A Minibinder on the β-Strand Face of Ribosomal Protein bL21: A Case Study

The target is the large ribosomal subunit protein bL21 from Bacteria; the sequence shown may be one domain of it. The binder is a minibinder of 72 residues. Nothing here was measured: the structures and the outcomes alike are computed, so every effect on binding is a prediction.

Target sequence, bL21: MYAVINFKGHQYKVKEGDKFVVNRLETEEGKNLTVKEVLMTFDEAETDIKVGHPFVEGGKVELKVLSHRLGDKIRVFKMKAKKRYMRNKGHRQNETVVEVVKIG
Starting binder sequence: SSEELAEIIFVAAIVGNSRRGMERTLDAYKREITAEEAIRILEEMAEEDRRYPRVIRALIRVVEEREREEQQ

The predicted pose of the binder on its target:
Amino acid sequence: MYAVINFKGHQYKVKEGDKFVVNRLETEEGKNLTVKEVLMTFDEAETDIKVGHPFVEGGKVELKVLSHRLGDKIRVFKMKAKKRYMRNKGHRQNETVVEVVKIG
Amino acid sequence: SSEELAEIIFVAAIVGNSRRGMERTLDAYKREITAEEAIRILEEMAEEDRRYPRVIRALIRVVEEREREEQQ
Repeated sequence: MYAVINFKGHQYKVKEGDKFVVNRLETEEGKNLTVKEVLMTFDEAETDIKVGHPFVEGGKVELKVLSHRLGDKIRVFKMKAKKRYMRNKGHRQNETVVEVVKIG
Repeated sequence: SSEELAEIIFVAAIVGNSRRGMERTLDAYKREITAEEAIRILEEMAEEDRRYPRVIRALIRVVEEREREEQQ
């Protein structure tokens, strides 16, 4: 079963067991969150499709906070014609990894 | 409203994981589209999407249903 959710201004297509990364949350590692802004749910066979207006009534997705971390370094450069030096361009976003525990 | 129609196209683009669908969504936000245009866009997306075409067709029904509600 899949859900399309609205979470912290972003939309995600998720299924149970999925892990995804969001901007750092204040929720402690090991704690759960409930997302009620569920835009739709559907199964892989497309036999049970629910669309929200704007949110599916009684819809929820439970997320578990797995960890908080700094993200990977982001490099911004023009490579081909003008590469000279790569400075320490370490910019890392504060991130939280979450897991989809339950849909429904 | 035109913004609500664009949101439905956006959901369809997420379901299909479609770069072209995201381009259509952005265009729909920039102009005031009609329900007929939104249905046409969604029909094209359903024909192009090989994974969840029936999910996208369900979104067409949502557009039709919301049009009826606005006329009440």

The site on the target is a strand surface with loops at its edge. The strands supply Y2, V4, Q11, Y12, K13, L39, M40, F42, I49 and V51, largely a greasy patch with some polar groups. The loops supply E44, A45, E46, G52, H53 and P54, which are more polar and include two acids.

The starting binder meets this surface with helix 1, helix 4 and the loop before helix 4. From helix 1, F10 lies against target Q11, V11 against M40, I14 against V4 and Q11, and V15 against F42, while the backbone of V15 hydrogen-bonds to K13. In the loop, Y52 covers F42, E44 and E46, and R51 sits near K13, a like charge. In helix 4, the backbones of R54 and V55 hydrogen-bond to E46. V55 also fills the space over M40, F42 and I49, A58 touches I49, and L59 and V62 rest on V51. Near the end of the helix, the R66 side chain hydrogen-bonds to H53 and to the backbone of G52.

In each trial, the edit is made on the template, meaning the best design so far, and is compared with it.

Trial 1. The edit is Q to H at position 71, near the end of helix 4. The predicted affinity of the Q71H variant, set against the template, comes out about even, and the template stays as it was. Neither Q71 nor H71 holds a steady contact with the target, so the swap exchanges one polar side chain for another away from the interface. Binder V11 does pick up a contact with target L39, with no visible benefit.

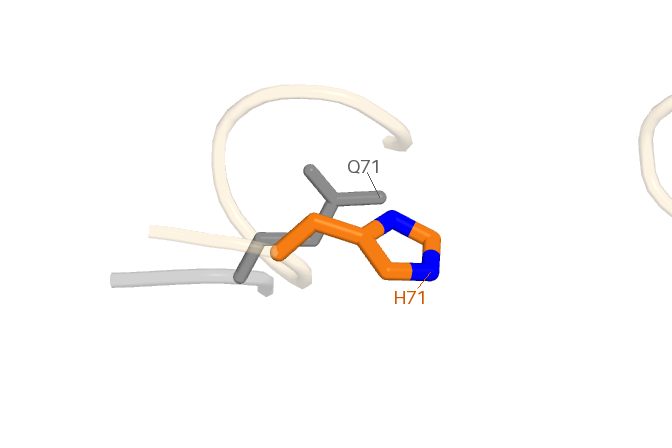
Q71H in close-up, with the old side chain in gray and the new one in orange; no target residue, which would be blue, is close enough to be drawn. Dashes in these pictures mark polar contacts in a single prediction; the text counts only contacts that most of the models share.

Trial 2. The edit is E to D at position 69, also late in helix 4. I'd call E69D neutral for binding the target, as far as the prediction goes, and the template is kept. E69 makes no steady contact here, and neither does D69. The charge is the same and the side chain is only one carbon shorter, so a small effect is reasonable. V11 again gains L39.

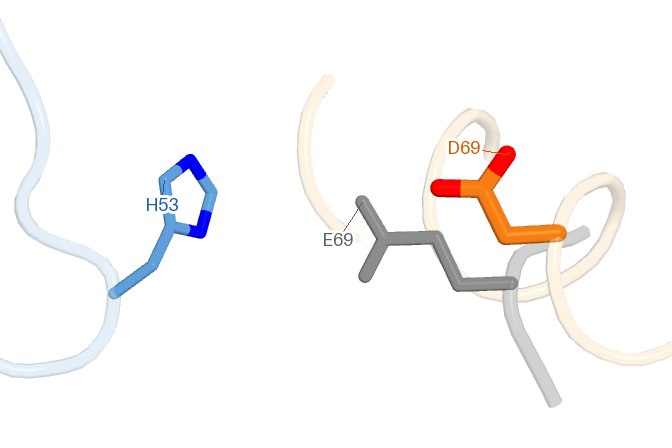
E69D in close-up, with target residue H53 drawn.

Trial 3. The edit is R to E at position 66, in helix 4. Scoring R66E suggests roughly unchanged binding to the target, and the template does not move. This is a surprise from the contacts: R66 hydrogen-bonds to target H53 and to the G52 backbone, whereas E66 only grazes H53. The charge is reversed and both bonds are gone, yet little is lost in the prediction. Those bonds may therefore contribute less than they appear to, at least in this template.

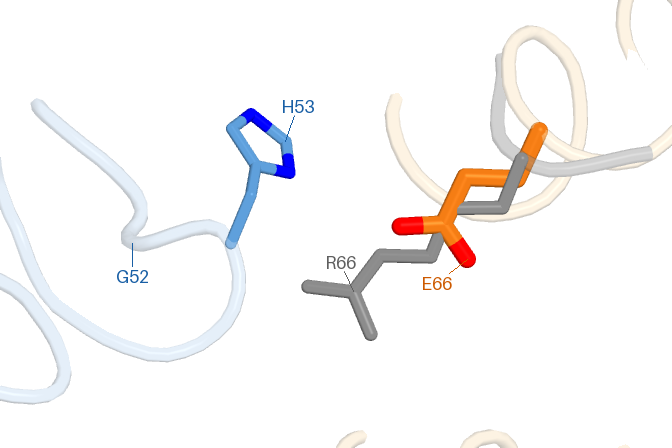
R66E in close-up, with target residues G52 and H53 drawn.

Trial 4. The edit is I to L at position 8, in helix 1. All told, the I8L variant is predicted to bind the target more strongly, and it becomes the new template. I8 has no steady target contact, and L8 makes only light contact with V51. Elsewhere, V11 gains L39 and L59 gains M40. The L39 contact also appeared in the earlier trials without a gain, so it cannot be the whole reason. A slightly better fit of greasy side chains is a fair inference, but no more than that.

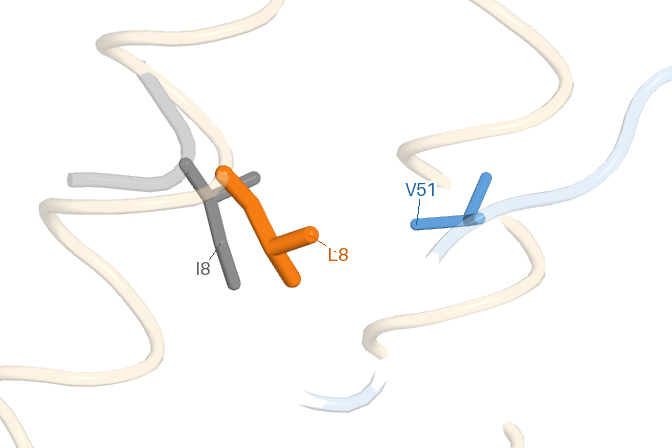
I8L in close-up, with target residue V51 drawn.

Trial 5. The edit is Y to M at position 52, in the loop before helix 4. If Y52M were made, binding of this binder to the target would probably be compromised, so the template keeps its tyrosine. In this template, Y52 hydrogen-bonds to target Y2 and lies against Y2, F42 and E46. M52 still covers all three but loses the hydrogen bond. Methionine has neither an aromatic ring nor a hydroxyl, and that loss of character probably accounts for the drop.

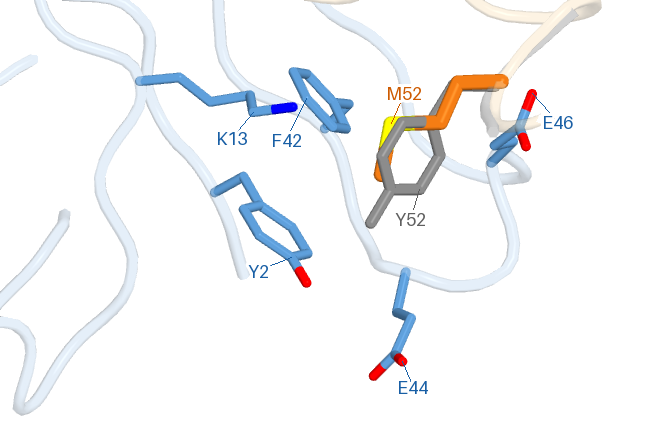
Y52M in close-up, with target residues Y2, K13, F42, E44 and E46 drawn.

Trial 6. The edit is L to I at position 59, in helix 4. The predicted affinity of the L59I variant, set against the template, comes out about even, and L59 remains. L59 touches target M40 and V51, while I59 keeps M40 and lets go of V51. The two side chains are equally greasy and the same size, differing only in where they branch, which probably explains why the lost contact costs so little.

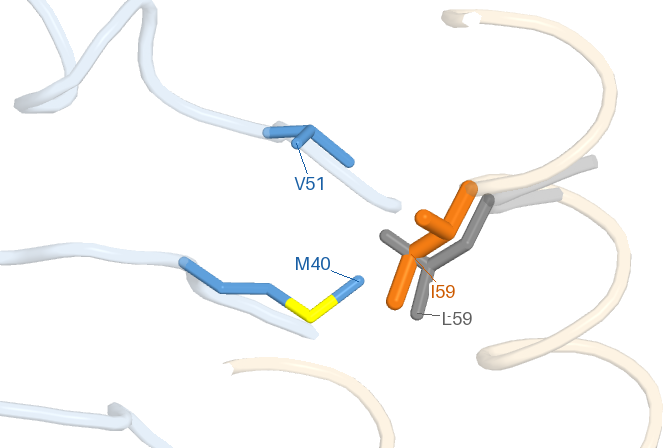
L59I in close-up, with target residues M40 and V51 drawn.

Trial 7. The edit is V to I at position 11, in helix 1. I'd call V11I neutral for binding the target, on the computed evidence, and the template is unchanged. Valine and isoleucine both rest on target L39 and M40. The extra carbon of isoleucine brings no new contact partner, which fits the flat result.

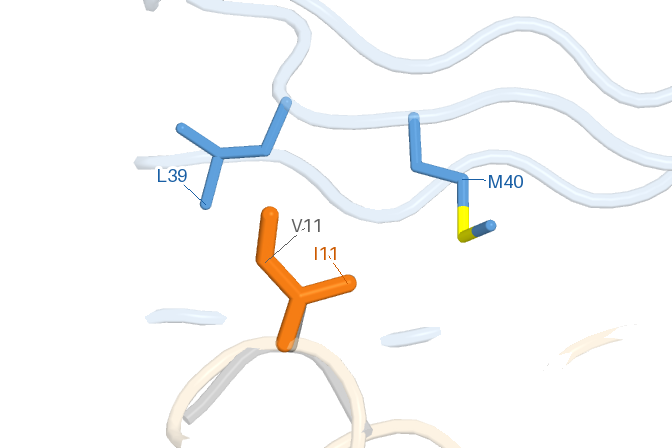
V11I in close-up, with target residues L39 and M40 drawn.

Trial 8. Two edits come together: E to A at position 4 in helix 1, and R to Y at position 66 in helix 4. Scoring the pair suggests about the same predicted binding to the target, and neither is carried forward. E4 only brushes H53, and A4 does not reach the target steadily. Y66 still lies against H53 but gives up the hydrogen bonds that R66 makes to H53 and the G52 backbone. Y52 also loses its packing against target Y2. Because the edits were made together, a small gain from one could be hiding a small loss from the other.

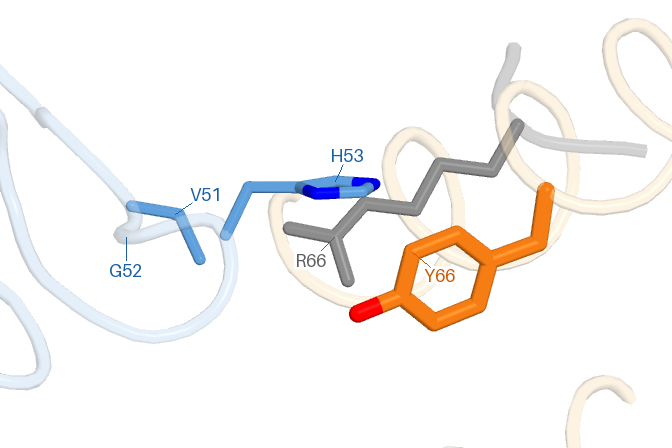
R66Y in close-up, with target residues V51, G52 and H53 drawn.

Trial 9. Two edits again: L to M at position 8 in helix 1, and V to Y at position 55 in helix 4. All told, the double variant is predicted to bind the target far more weakly, and the template stands. The model no longer places the binder reliably, so the new contacts cannot be read. In the template, V55 sits among M40, F42, E46 and I49, and a much larger tyrosine may not fit there. That is an inference, since the change at position 8 was never separated from it.

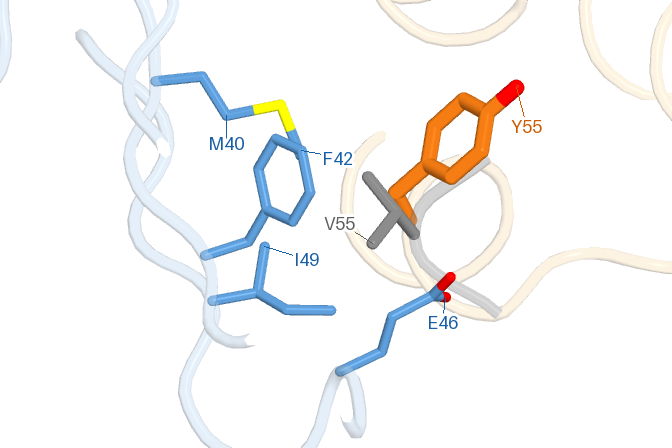
V55Y in close-up, with target residues M40, F42, E46 and I49 drawn.

Trial 10. The edit is V to A at position 62, in helix 4. If V62A were made, binding of this binder to the target would probably be greatly improved, and the variant becomes the template. On direct contacts alone this looks odd: V62 rests on target V51, and A62 hardly reaches it. Y52 also loses both its hydrogen bond to Y2 and its packing there. In return, binder E69 now hydrogen-bonds to H53. The smaller side chain may let helix 4 settle better, but the contacts do not fully explain so large a gain.

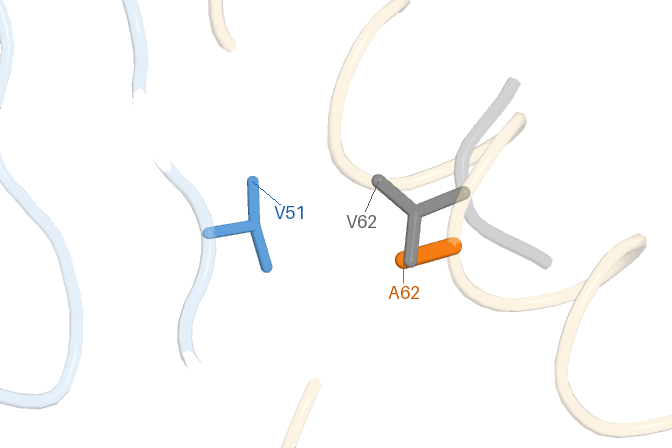
V62A in close-up, with target residue V51 drawn.

Trial 11. The edit is V to I at position 11 once more, now on the template carrying L8 and A62. The predicted affinity of the V11I variant, set against this template, comes out about even, and V11 stays. As before, both side chains rest on target L39 and M40. The new surroundings do not change the picture: either greasy, branched side chain seems to serve here.

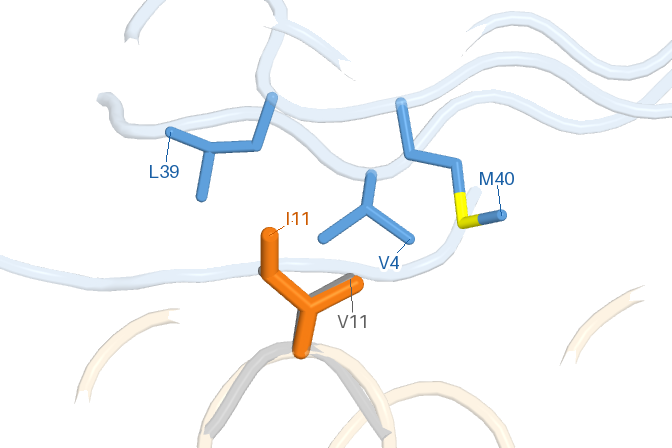
V11I on the newer template in close-up, with target residues V4, L39 and M40 drawn.

Trial 12. The edit is Y to R at position 29, in helix 2. I'd call Y29R a clear loser for binding the target, by prediction, and it is dropped. Neither Y29 nor R29 holds a steady contact with the target, so the interface does not explain the large fall. Replacing an aromatic side chain with a charged one may upset the binder's own fold.

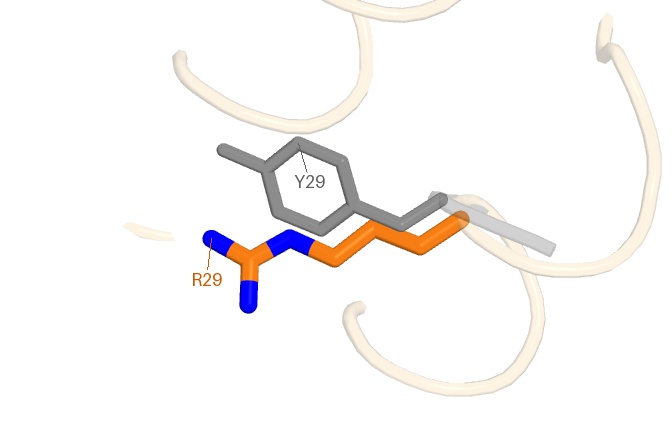
Y29R in close-up, with no target residue close enough to be drawn.

Trial 13. The edit is L to R at position 26, also in helix 2. Scoring L26R suggests about unchanged binding to the target, and the template keeps L26. Neither side chain has a steady target contact. Here a greasy residue gives way to a charged one without predicted harm, perhaps because this position tolerates exposure to water.

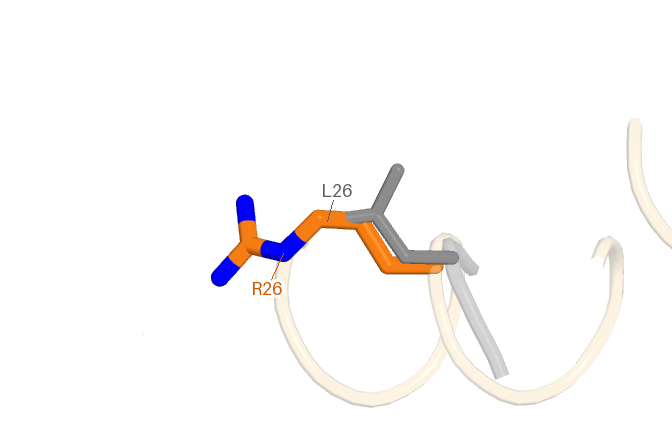
L26R in close-up, with no target residue close enough to be drawn.

Trial 14. The edit is R to H at position 66, in helix 4. All told, the R66H variant is predicted to bind the target far more weakly, and R66 is retained. In this template, R66 hydrogen-bonds to the G52 backbone and lies against H53. H66 holds neither, and E69 loses its hydrogen bond to H53 as well. Y52 gains a hydrogen bond to E44, and A62 now packs against V51, but neither makes up the difference. Glutamate and tyrosine at 66 were tolerated on earlier templates, so losing arginine's bonds is not enough to explain this; losing the whole cluster around H53 may be.

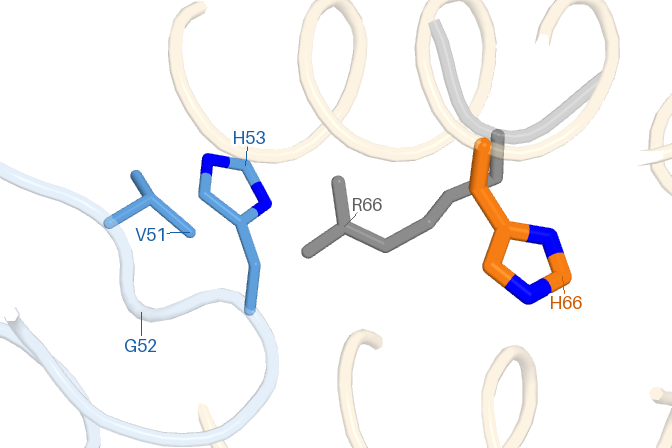
R66H in close-up, with target residues V51, G52 and H53 drawn.

Trial 15. Two edits are made: V to Y at position 15 in helix 1, and V to I at position 55 in helix 4. If both were made, binding of this binder to the target would probably be badly compromised, so both valines stay. Y15 keeps the backbone hydrogen bond to K13 and adds contacts with K13 and M40, plus a hydrogen bond to E46. I55 keeps its greasy neighbours but loses the backbone hydrogen bond to E46. Meanwhile I14 loses K13, and Y52 loses F42 and E46. The added bulk may push neighbours out of place, though the trial cannot say which edit is responsible.

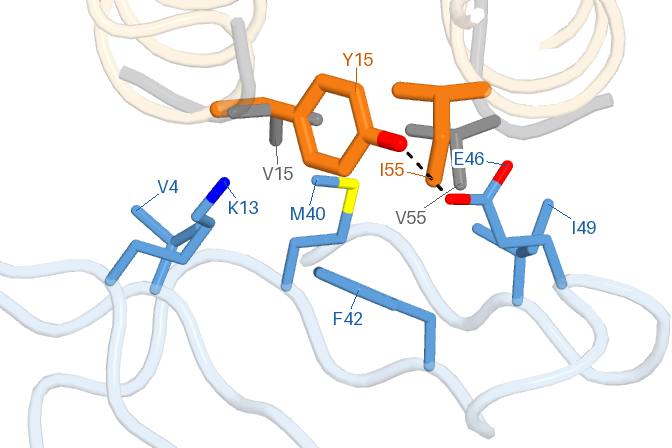
V15Y and V55I in close-up, with target residues V4, K13, M40, F42, E46 and I49 drawn.

Trial 16. Two edits sit side by side in helix 1: F to L at position 10 and V to I at position 11. The predicted affinity of the double variant, set against the template, comes out ahead, and both edits are carried forward. L10 still covers target Q11, I11 still rests on L39 and M40, and I14 gains Y12. V11I alone was neutral twice, so F10L, or the pairing, probably matters; F10L was never tried alone. Leucine is smaller than phenylalanine and not aromatic, which may ease the fit.

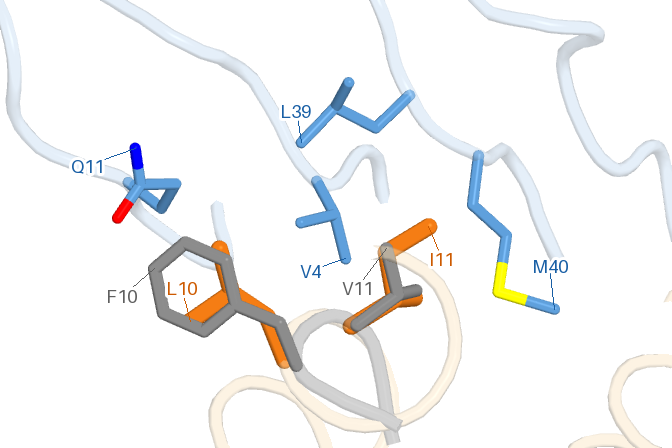
F10L and V11I in close-up, with target residues V4, Q11, L39 and M40 drawn.

The best design overall is the product of trial 16. It carries I8L, F10L, V11I and V62A, and is predicted to bind far better than the start.

Final binder sequence: SSEELAELILIAAIVGNSRRGMERTLDAYKREITAEEAIRILEEMAEEDRRYPRVIRALIRAVEEREREEQQ

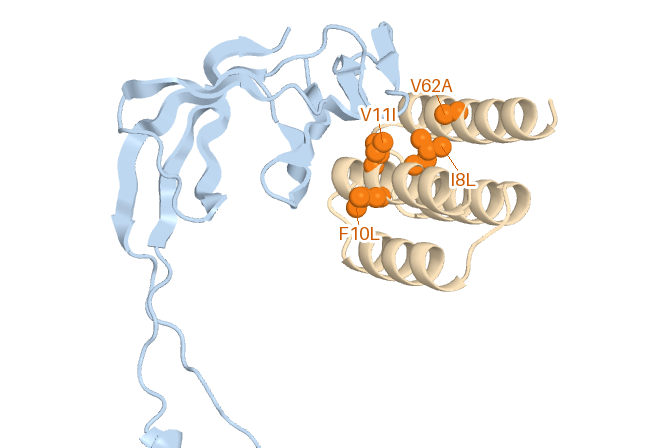
The whole final complex, with the target in pale blue, the binder in pale orange, and the side chains that differ from the start shown as orange spheres.

What this target wants from a binder, so far as the predictions go, is a compact greasy core with a few polar anchors at its edge. Positions 11, 14, 15, 55 and 59 carry the core, facing target V4, L39, M40, F42, I49 and V51. The predictions favor medium-sized aliphatic side chains there: valine and isoleucine are interchangeable at 11, as are leucine and isoleucine at 59. At 15 and 55, valine is the safe choice. Larger replacements appeared only in failing pairs, so the blame is not settled.

At position 10, leucine over Q11 is favored when isoleucine sits at 11. At position 62, small alanine is strongly favored over valine, a reminder that more contact is not always better. At position 52, tyrosine is favored over methionine for its place against F42 and E46; its bond to Y2 seems dispensable, since the best design lacks it.

Around the H53 loop, arginine at 66 and glutamate at 69 work as polar partners in the final design. Histidine at 66 is best avoided, while the tolerance for other residues there was seen only before A62 arrived. The backbone bonds from 15 to K13, and from 54 and 55 to E46, are worth preserving. Away from the interface, the predictions favor leaving Y29 alone, since a position that never touches the target can still matter a great deal.